Student: The target is a bacterial toxin, with this sequence: MQYFNWSLEKNEQLKASRGLSFEQIVFMIESGHLLGIEEHPKRAGQKIYIVEIDGYAVVVPYVEKGDEIFLKTAFPSRKYARRYGLKEDE

The starting minibinder is: MSEERKREIIDEIALFLLLEFVEAVQSKLSLKEVKEVDEEIHERLEAKPFGELFEAAVEIVEELAERYSEEIGDKEKFIREVKEFLKKLKEELQ

Predicted starting complex, target first:
């Protein structure tokens, strides 16, 4: 049984700087807004959720250790916005 | 080389550059600022012929490191990680 976790400090910083939160991200994943999962282009053992939030494609790098899915950060991506036909600007 | 293949390579460079950039600035930049940097990376790479992509990417990473030097904790690491990726990718394409 897997569970999500994250740095509380990082989560507060995301809320303040980007208006995103890991709670929102988890809600969107569990609500059927996970667009895909990709391998990290360099860091072996890391993966990327691509999540639709407010019409944007949001990239969420994460690591898995046992049953823990640790979310590292979140930001929008023009590459995946184009791939999924989502908003690129605003 | 085809326009589609060139665009795929640009997308891979831009994604990696952005991933390393966001890691380097942590959460000190706003959503709008991160989107603007992503847009700049794509526009600058798309404006170059294929033979100049890697040199352009190196210029972009060095410029971002200087422009955001206060937000980036270790700009030498940021530049090094991107340059190592670019070197590896360039070798794979040869």
């Amino acid at each position: 049984m897997q569970y999500f976790n994250w740095s509380l400090e990082k989560n507060e910083q995301l809320k303040a700087s980007r208006g995103l939160s890991f709670e929102q991200i988890v809600f969107m994943i569990e609500s059927g807004h996970l667009l895909g999962i990709e391998e990290h282009p360099k860091r072996a053992g890391q993966k990327i959720y691509i999540v639709e939030i407010d019409g944007y494609a949001v990239v969420v790098p994460y690591v898995e250790k046992g049953d823990e899915i640790f979310l590292k950060t979140a930001f929008p991506s023009r590459k995946y916005a184009r791939r999924y036909g989502l908003k690129e600007d605003e | 080389m085809s326009e589609e293949r060139k665009r795929e390579i640009i997308d891979e460079i831009a994604l990696f550059l952005l991933l390393e950039f966001v890691e380097a600035v942590q959460s000190k930049l706003s959503l709008k600022e991160v989107k603007e940097v992503d847009e700049e990376i794509h526009e600058r790479l798309e404006a170059k012929p294929f033979g100049e992509l890697f040199e352009a990417a190196v210029e972009i990473v060095e410029e971002l490191a200087e422009r955001y030097s206060e937000e980036i904790g270790d700009k030498e690491k940021f530049i090094r990680e991107v340059k190592e990726f670019l070197k590896k990718l360039k070798e794979e394409l040869q």

Tutor: Every structure and outcome here comes from computational prediction, not from measurement.

Student: The first round is L15S. In the binder's first helix, L15 rests against the target's K79 and Y80. What does serine do there?

Tutor: The ranking hardly moves, so the start remains the working design. S15 keeps the contact with K79 but loses Y80, which suggests that touching this tyrosine contributes little.

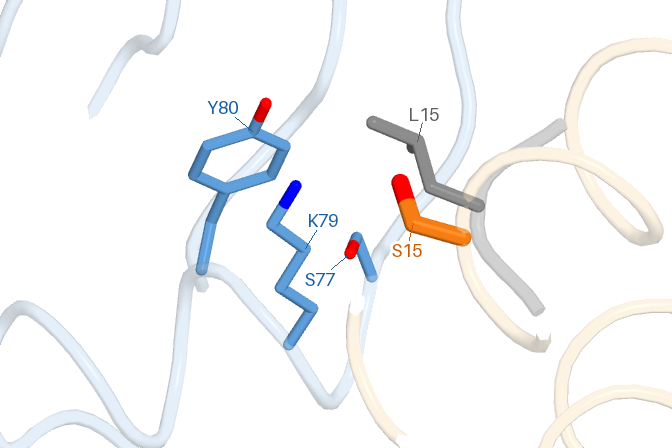
L15S beside target S77, K79 and Y80, with the old side chain gray, the new one orange and the target's residues blue. In every panel, a dashed line is a polar contact in that particular model; a bond that most other predictions lack is treated as absent in the text.

Student: What about L31P? This leucine in the second helix touches target R18 and P76.

Tutor: It ranks lower and is dropped. The variant cannot be placed reliably on the target. Proline probably gives up the leucine's packing, and may also distort the local backbone.

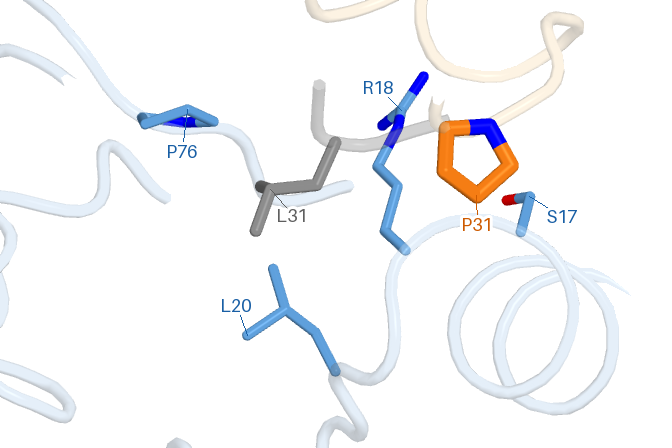
L31P laid onto the earlier design's pose, near target R18, L20 and P76.

Student: In the same helix, V34 sits against target F75. How does V34Y fare?

Tutor: It is a poorer predicted binder, with no dependable pose. A likely explanation is that tyrosine is too large for the space valine occupies.

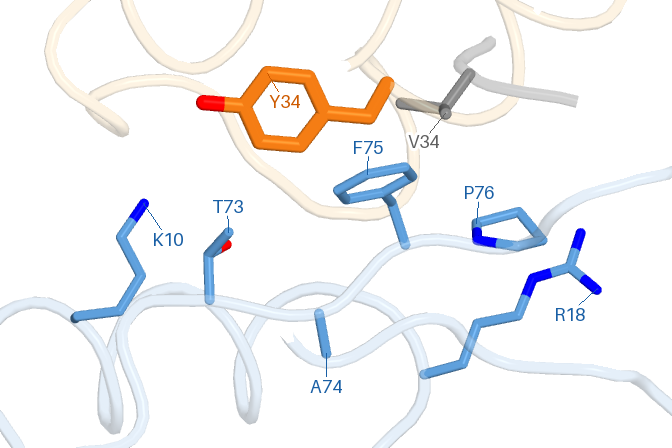
V34Y with target R18, T73, F75 and P76.

Student: L19E puts a charge in the first helix, where leucine meets target P41, I48 and F75. What happens?

Tutor: It ranks about level, and leucine stays. E19 still touches F75, hydrogen-bonds to target H40 and forms a salt bridge with target R43, while several other contacts shift. The polar interactions may offset the lost hydrophobic packing.

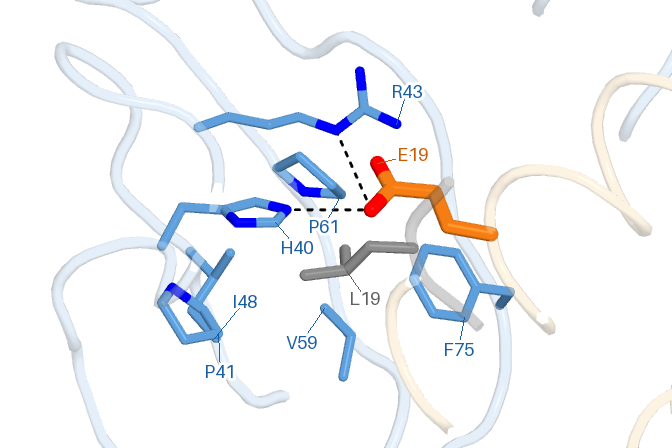
L19E among target H40, P41, R43, I48 and F75.

Student: One turn along, E23 has a salt bridge with target R43. What does E23M do?

Tutor: There is no clear change, so it is not kept. Methionine only grazes target K72 and T73, and binder K88 gains a contact with target K42. The salt bridge seems dispensable in this design.

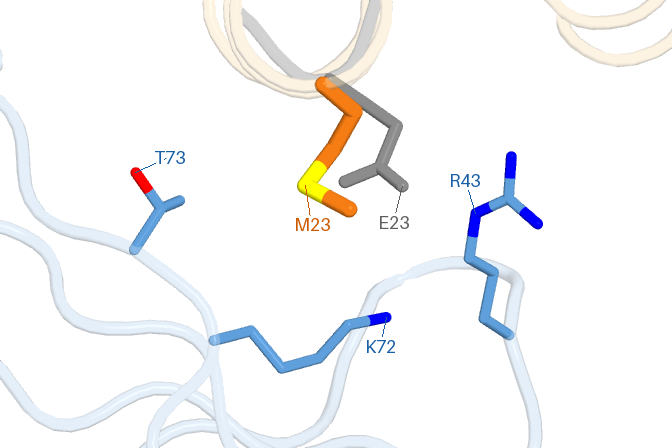
E23M near target R43, K72 and T73.

Student: Next is H42F, in the second helix, where histidine lies against target R78.

Tutor: That is a predicted loss. The pose is too uncertain to read contacts from, but phenylalanine lacks histidine's ring nitrogens and may suit these charged surroundings less well.

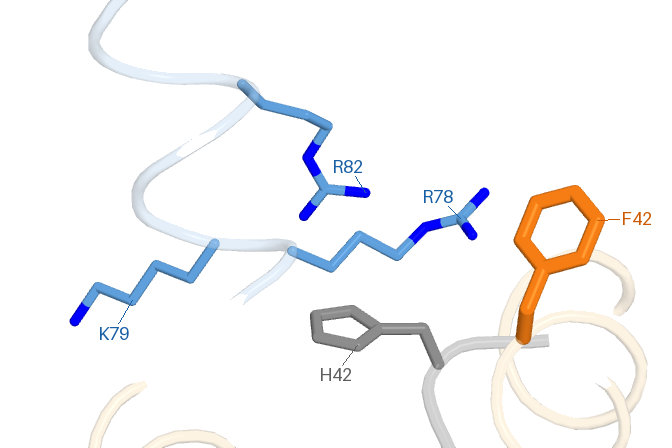
H42F overlaid on the earlier design's pose, with target R78, K79 and R82.

Student: And S30T? This loop serine only brushes target S17 and R18.

Tutor: The two designs rank much alike, and serine stays. Threonine brushes the same residues, so its extra methyl apparently finds nothing to grip.

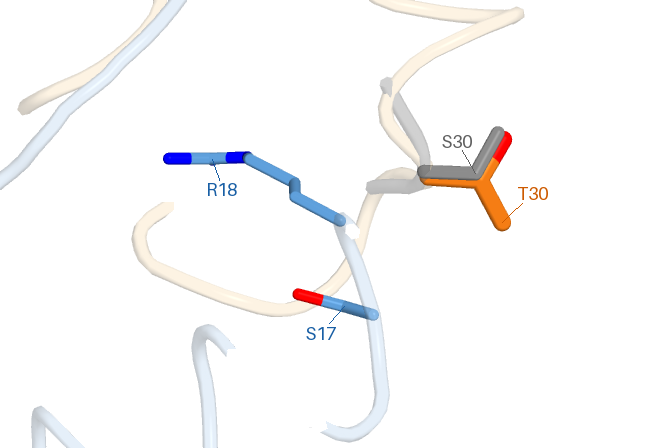
S30T beside target S17 and R18.

Student: Back at the histidine against target R78, how does H42K do?

Tutor: It is inferior by the score, and no trustworthy pose emerges. Lysine brings a positive charge toward target R78, K79 and R82, so repulsion is plausible, though the phenylalanine result suggests that losing histidine's own fit matters too.

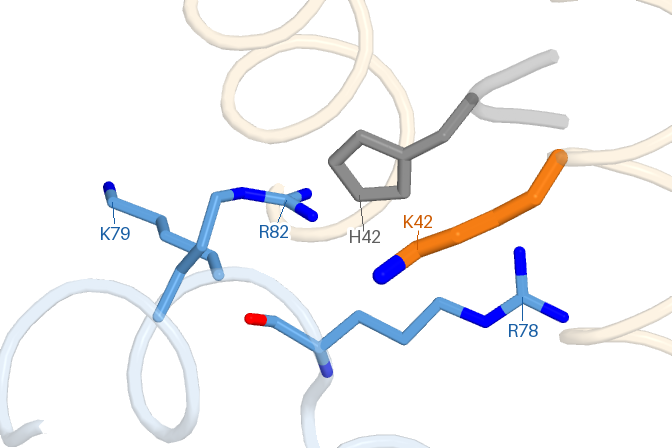
H42K with target R78, K79 and R82.

Student: F16, in the first helix, leans on target P41 and K42. What comes of F16E?

Tutor: The variant is predicted to bind more weakly, and its placement is uncertain. Glutamate could in principle pair with that lysine, but the ring's packing is probably worth more.

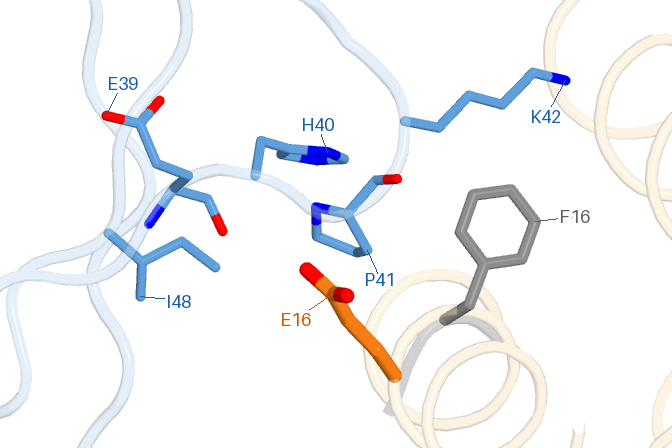
F16E laid onto the earlier design's pose, near target E39, H40, P41 and K42.

Student: L19F returns to the leucine that touches target P41, I48 and F75. How does a ring compare?

Tutor: It ranks higher and becomes the working design. F19 keeps those partners and adds target H40, V59 and P61. Elsewhere, binder L15 reaches target P41 and binder V34 reaches target P76, while binder K35 loses its contacts with target Y56 and P76. The ring likely fills this hydrophobic patch more fully than leucine or glutamate.

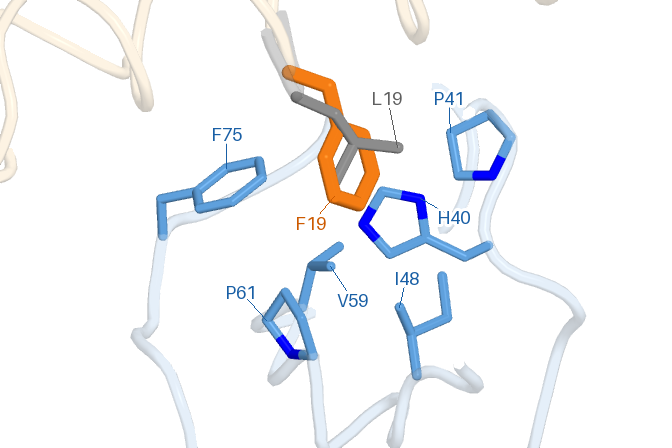
L19F among target H40, P41, I48, V59, P61 and F75.

Student: With F19 in place, binder F16 still lies on target P41 and K42. What does F16E do now?

Tutor: It ranks far lower than the working design, again without a reliable pose. The new ring at 19 apparently cannot stand in for the one at 16.

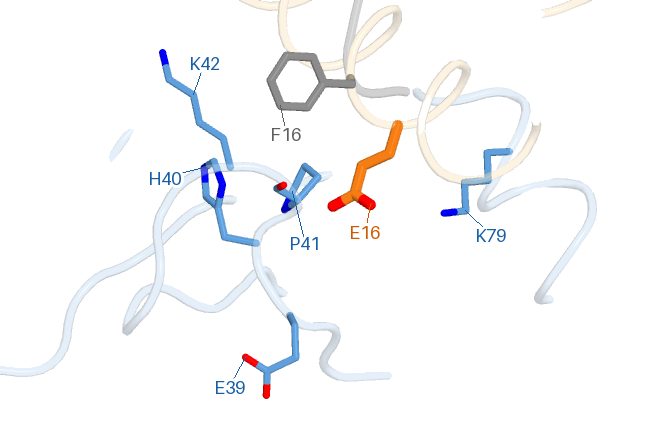
F16E overlaid on the earlier design's pose, with target P41, K42 and K79.

Student: Then comes L31F. The leucine currently contacts target R18, L20 and P76.

Tutor: This is a predicted gain, and it is carried forward. F31 holds those contacts and extends to target Y56 and V58, while binder K35 picks up target D89. The broad ring seems to cover nonpolar surface that the smaller residues leave open.

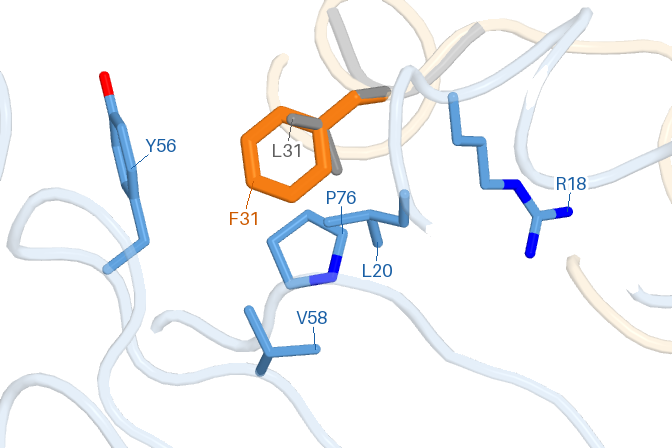
L31F with target R18, L20, Y56, V58 and P76.

Student: E43, in the second helix, scarcely reaches target R78. Does E43D matter?

Tutor: The ranking is essentially unchanged, so glutamate stays. Aspartate does form a salt bridge with R78, but a charge pair at the edge of an interface competes with water and may add little.

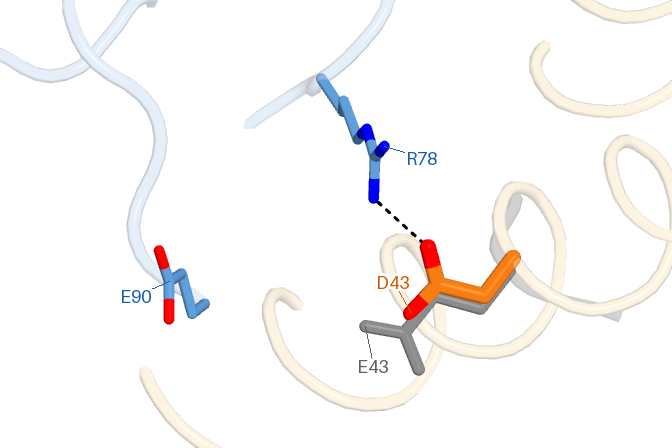
E43D near target R78 and E90.

Student: In the binder's loop, S27 hydrogen-bonds to target K10 and Q13, and has a backbone hydrogen bond with target S17. What about S27E?

Tutor: It is predicted to bind more tightly and joins the working design. E27 keeps the backbone bond, forms salt bridges with target K10 and R18, hydrogen-bonds to target T73, and lies along target Q13 and L14. Binder Q26 also gains a hydrogen bond to that lysine. Glutamate probably has both the reach and the charge for this basic site.

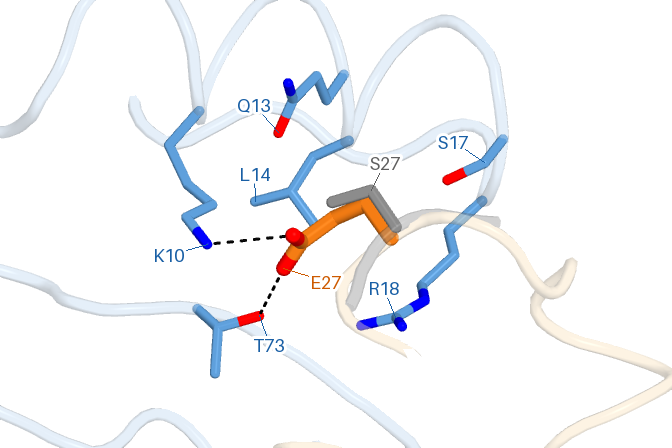
S27E among target K10, Q13, L14, S17, R18 and T73.

Student: Binder V34 now rests on target P76. How does V34Y fare in this setting?

Tutor: It is a large predicted loss. Y34 touches target R18, F75 and P76, but binder Q26 loses its hydrogen bonds to target K10 and R18, and binder E27 shifts its packing from target Q13 to T73. The bulky ring seems to make its contacts at the loop's expense.

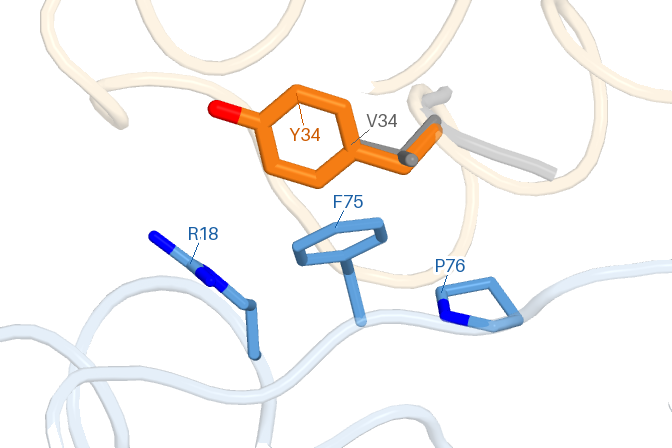
V34Y beside target R18, F75 and P76.

Student: D11, in the first helix, touches target K79 and forms a salt bridge with target R82. What is the effect of D11L?

Tutor: The design ranks lower. Leucine still meets K79 but cannot pair with R82, and losing a negative charge beside these basic residues is the likely cost.

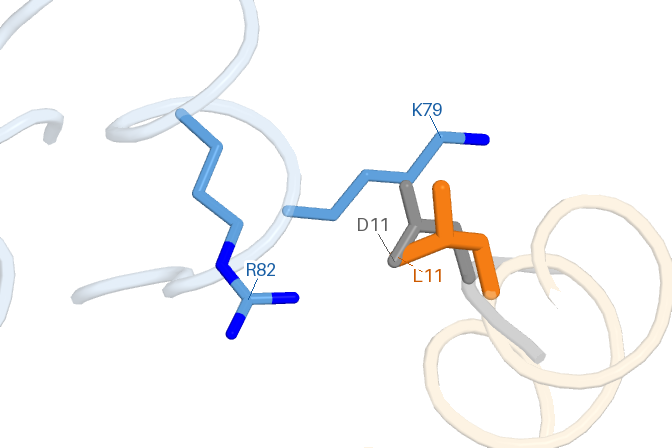
D11L with target K79 and R82.

Student: Binder H42 now lies against both R78 and K79 of the target. And H42Y?

Tutor: Tyrosine makes a poorer predicted binder. It keeps only R78, and although binder F19 gains target K42, binder E27 loses its salt bridge with target R18. Taken with phenylalanine and lysine, this suggests that the site prefers histidine's compact, polar ring.

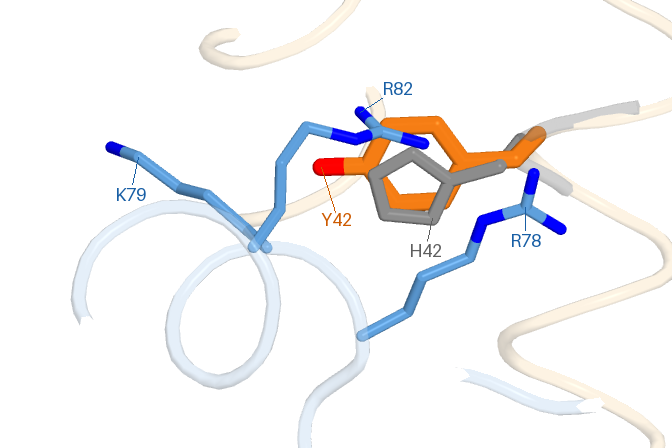
H42Y near target R78, K79 and R82.

Student: E27Q swaps the loop's acid, paired with target K10 and R18, for an amide. How does that compare?

Tutor: It is inferior by the score. Q27 still hydrogen-bonds to target S17, R18 and T73, but the salt bridges and the contact with target L14 disappear, as does binder Q26's bond to target K10. Since the side chains are nearly the same size, charge is probably much of glutamate's advantage.

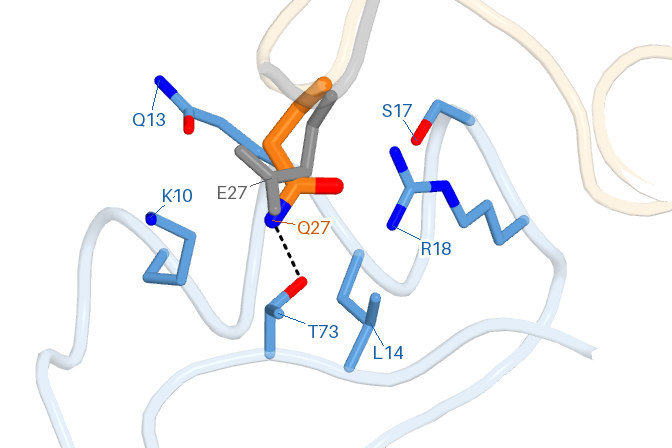
E27Q among target K10, Q13, L14, S17, R18 and T73.

Student: In the first helix, E20 now rests on target K42 and forms a salt bridge with it. What does E20A do?

Tutor: It ranks higher and is kept. A20 still touches K42 without the salt bridge. Binder E23 now packs against that lysine too, and binder V34 regains target F75, though binder K77 comes close to the like charge of target R43. These contacts do not clearly explain the gain; perhaps alanine eases crowding among the binder's acids around the lysine.

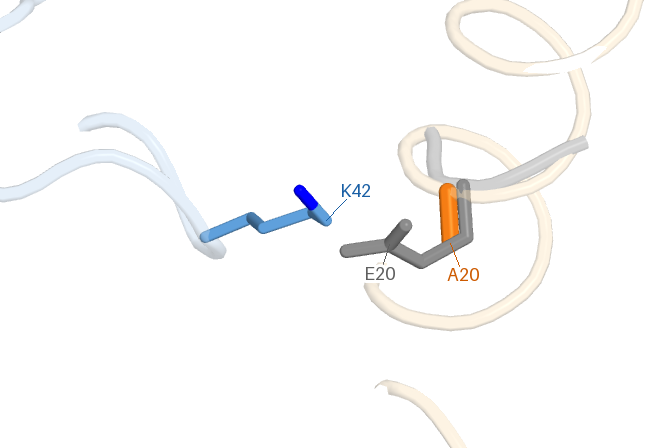
E20A beside target K42.

Student: Which design is best overall?

Tutor: The one carrying L19F+E20A+S27E+L31F. It ranks far higher than the start, and its interface is predicted with confidence. Its sequence is: MSEERKREIIDEIALFLLFAFVEAVQEKLSFKEVKEVDEEIHERLEAKPFGELFEAAVEIVEELAERYSEEIGDKEKFIREVKEFLKKLKEELQ

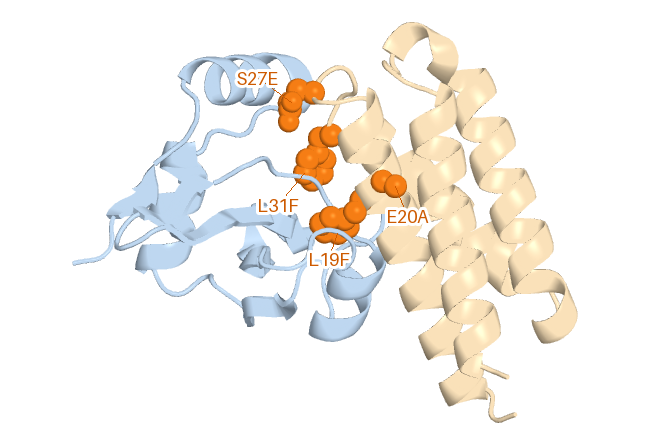
The whole final complex, with the target pale blue, the binder pale orange and the side chains that differ from the start as orange spheres.

Student: So what does this target want from a binder?

Tutor: The predictions favor aromatic rings on its nonpolar patches: binder F19 against target P41, I48, V59 and F75, binder F31 against target L20, Y56, V58 and P76, and binder F16 along target K42. They also favor acids at particular basic sites, with binder E27 between target K10 and R18, and binder D11 near target K79 and R82. Other binder positions do best with compact residues: alanine at 20, valine at 34 and histidine at 42.

The edits to avoid, by these predictions, are proline at 31, a bulky tyrosine at 34, an acid in place of the ring at 16, loss of the charge at 11 or 27, and a larger ring or a lysine at 42. Positions 15, 23, 30 and 43 tolerate the edits tried. A salt bridge alone is a poor guide: adding one at 43 changes little, and the design ranks higher without the one at 20.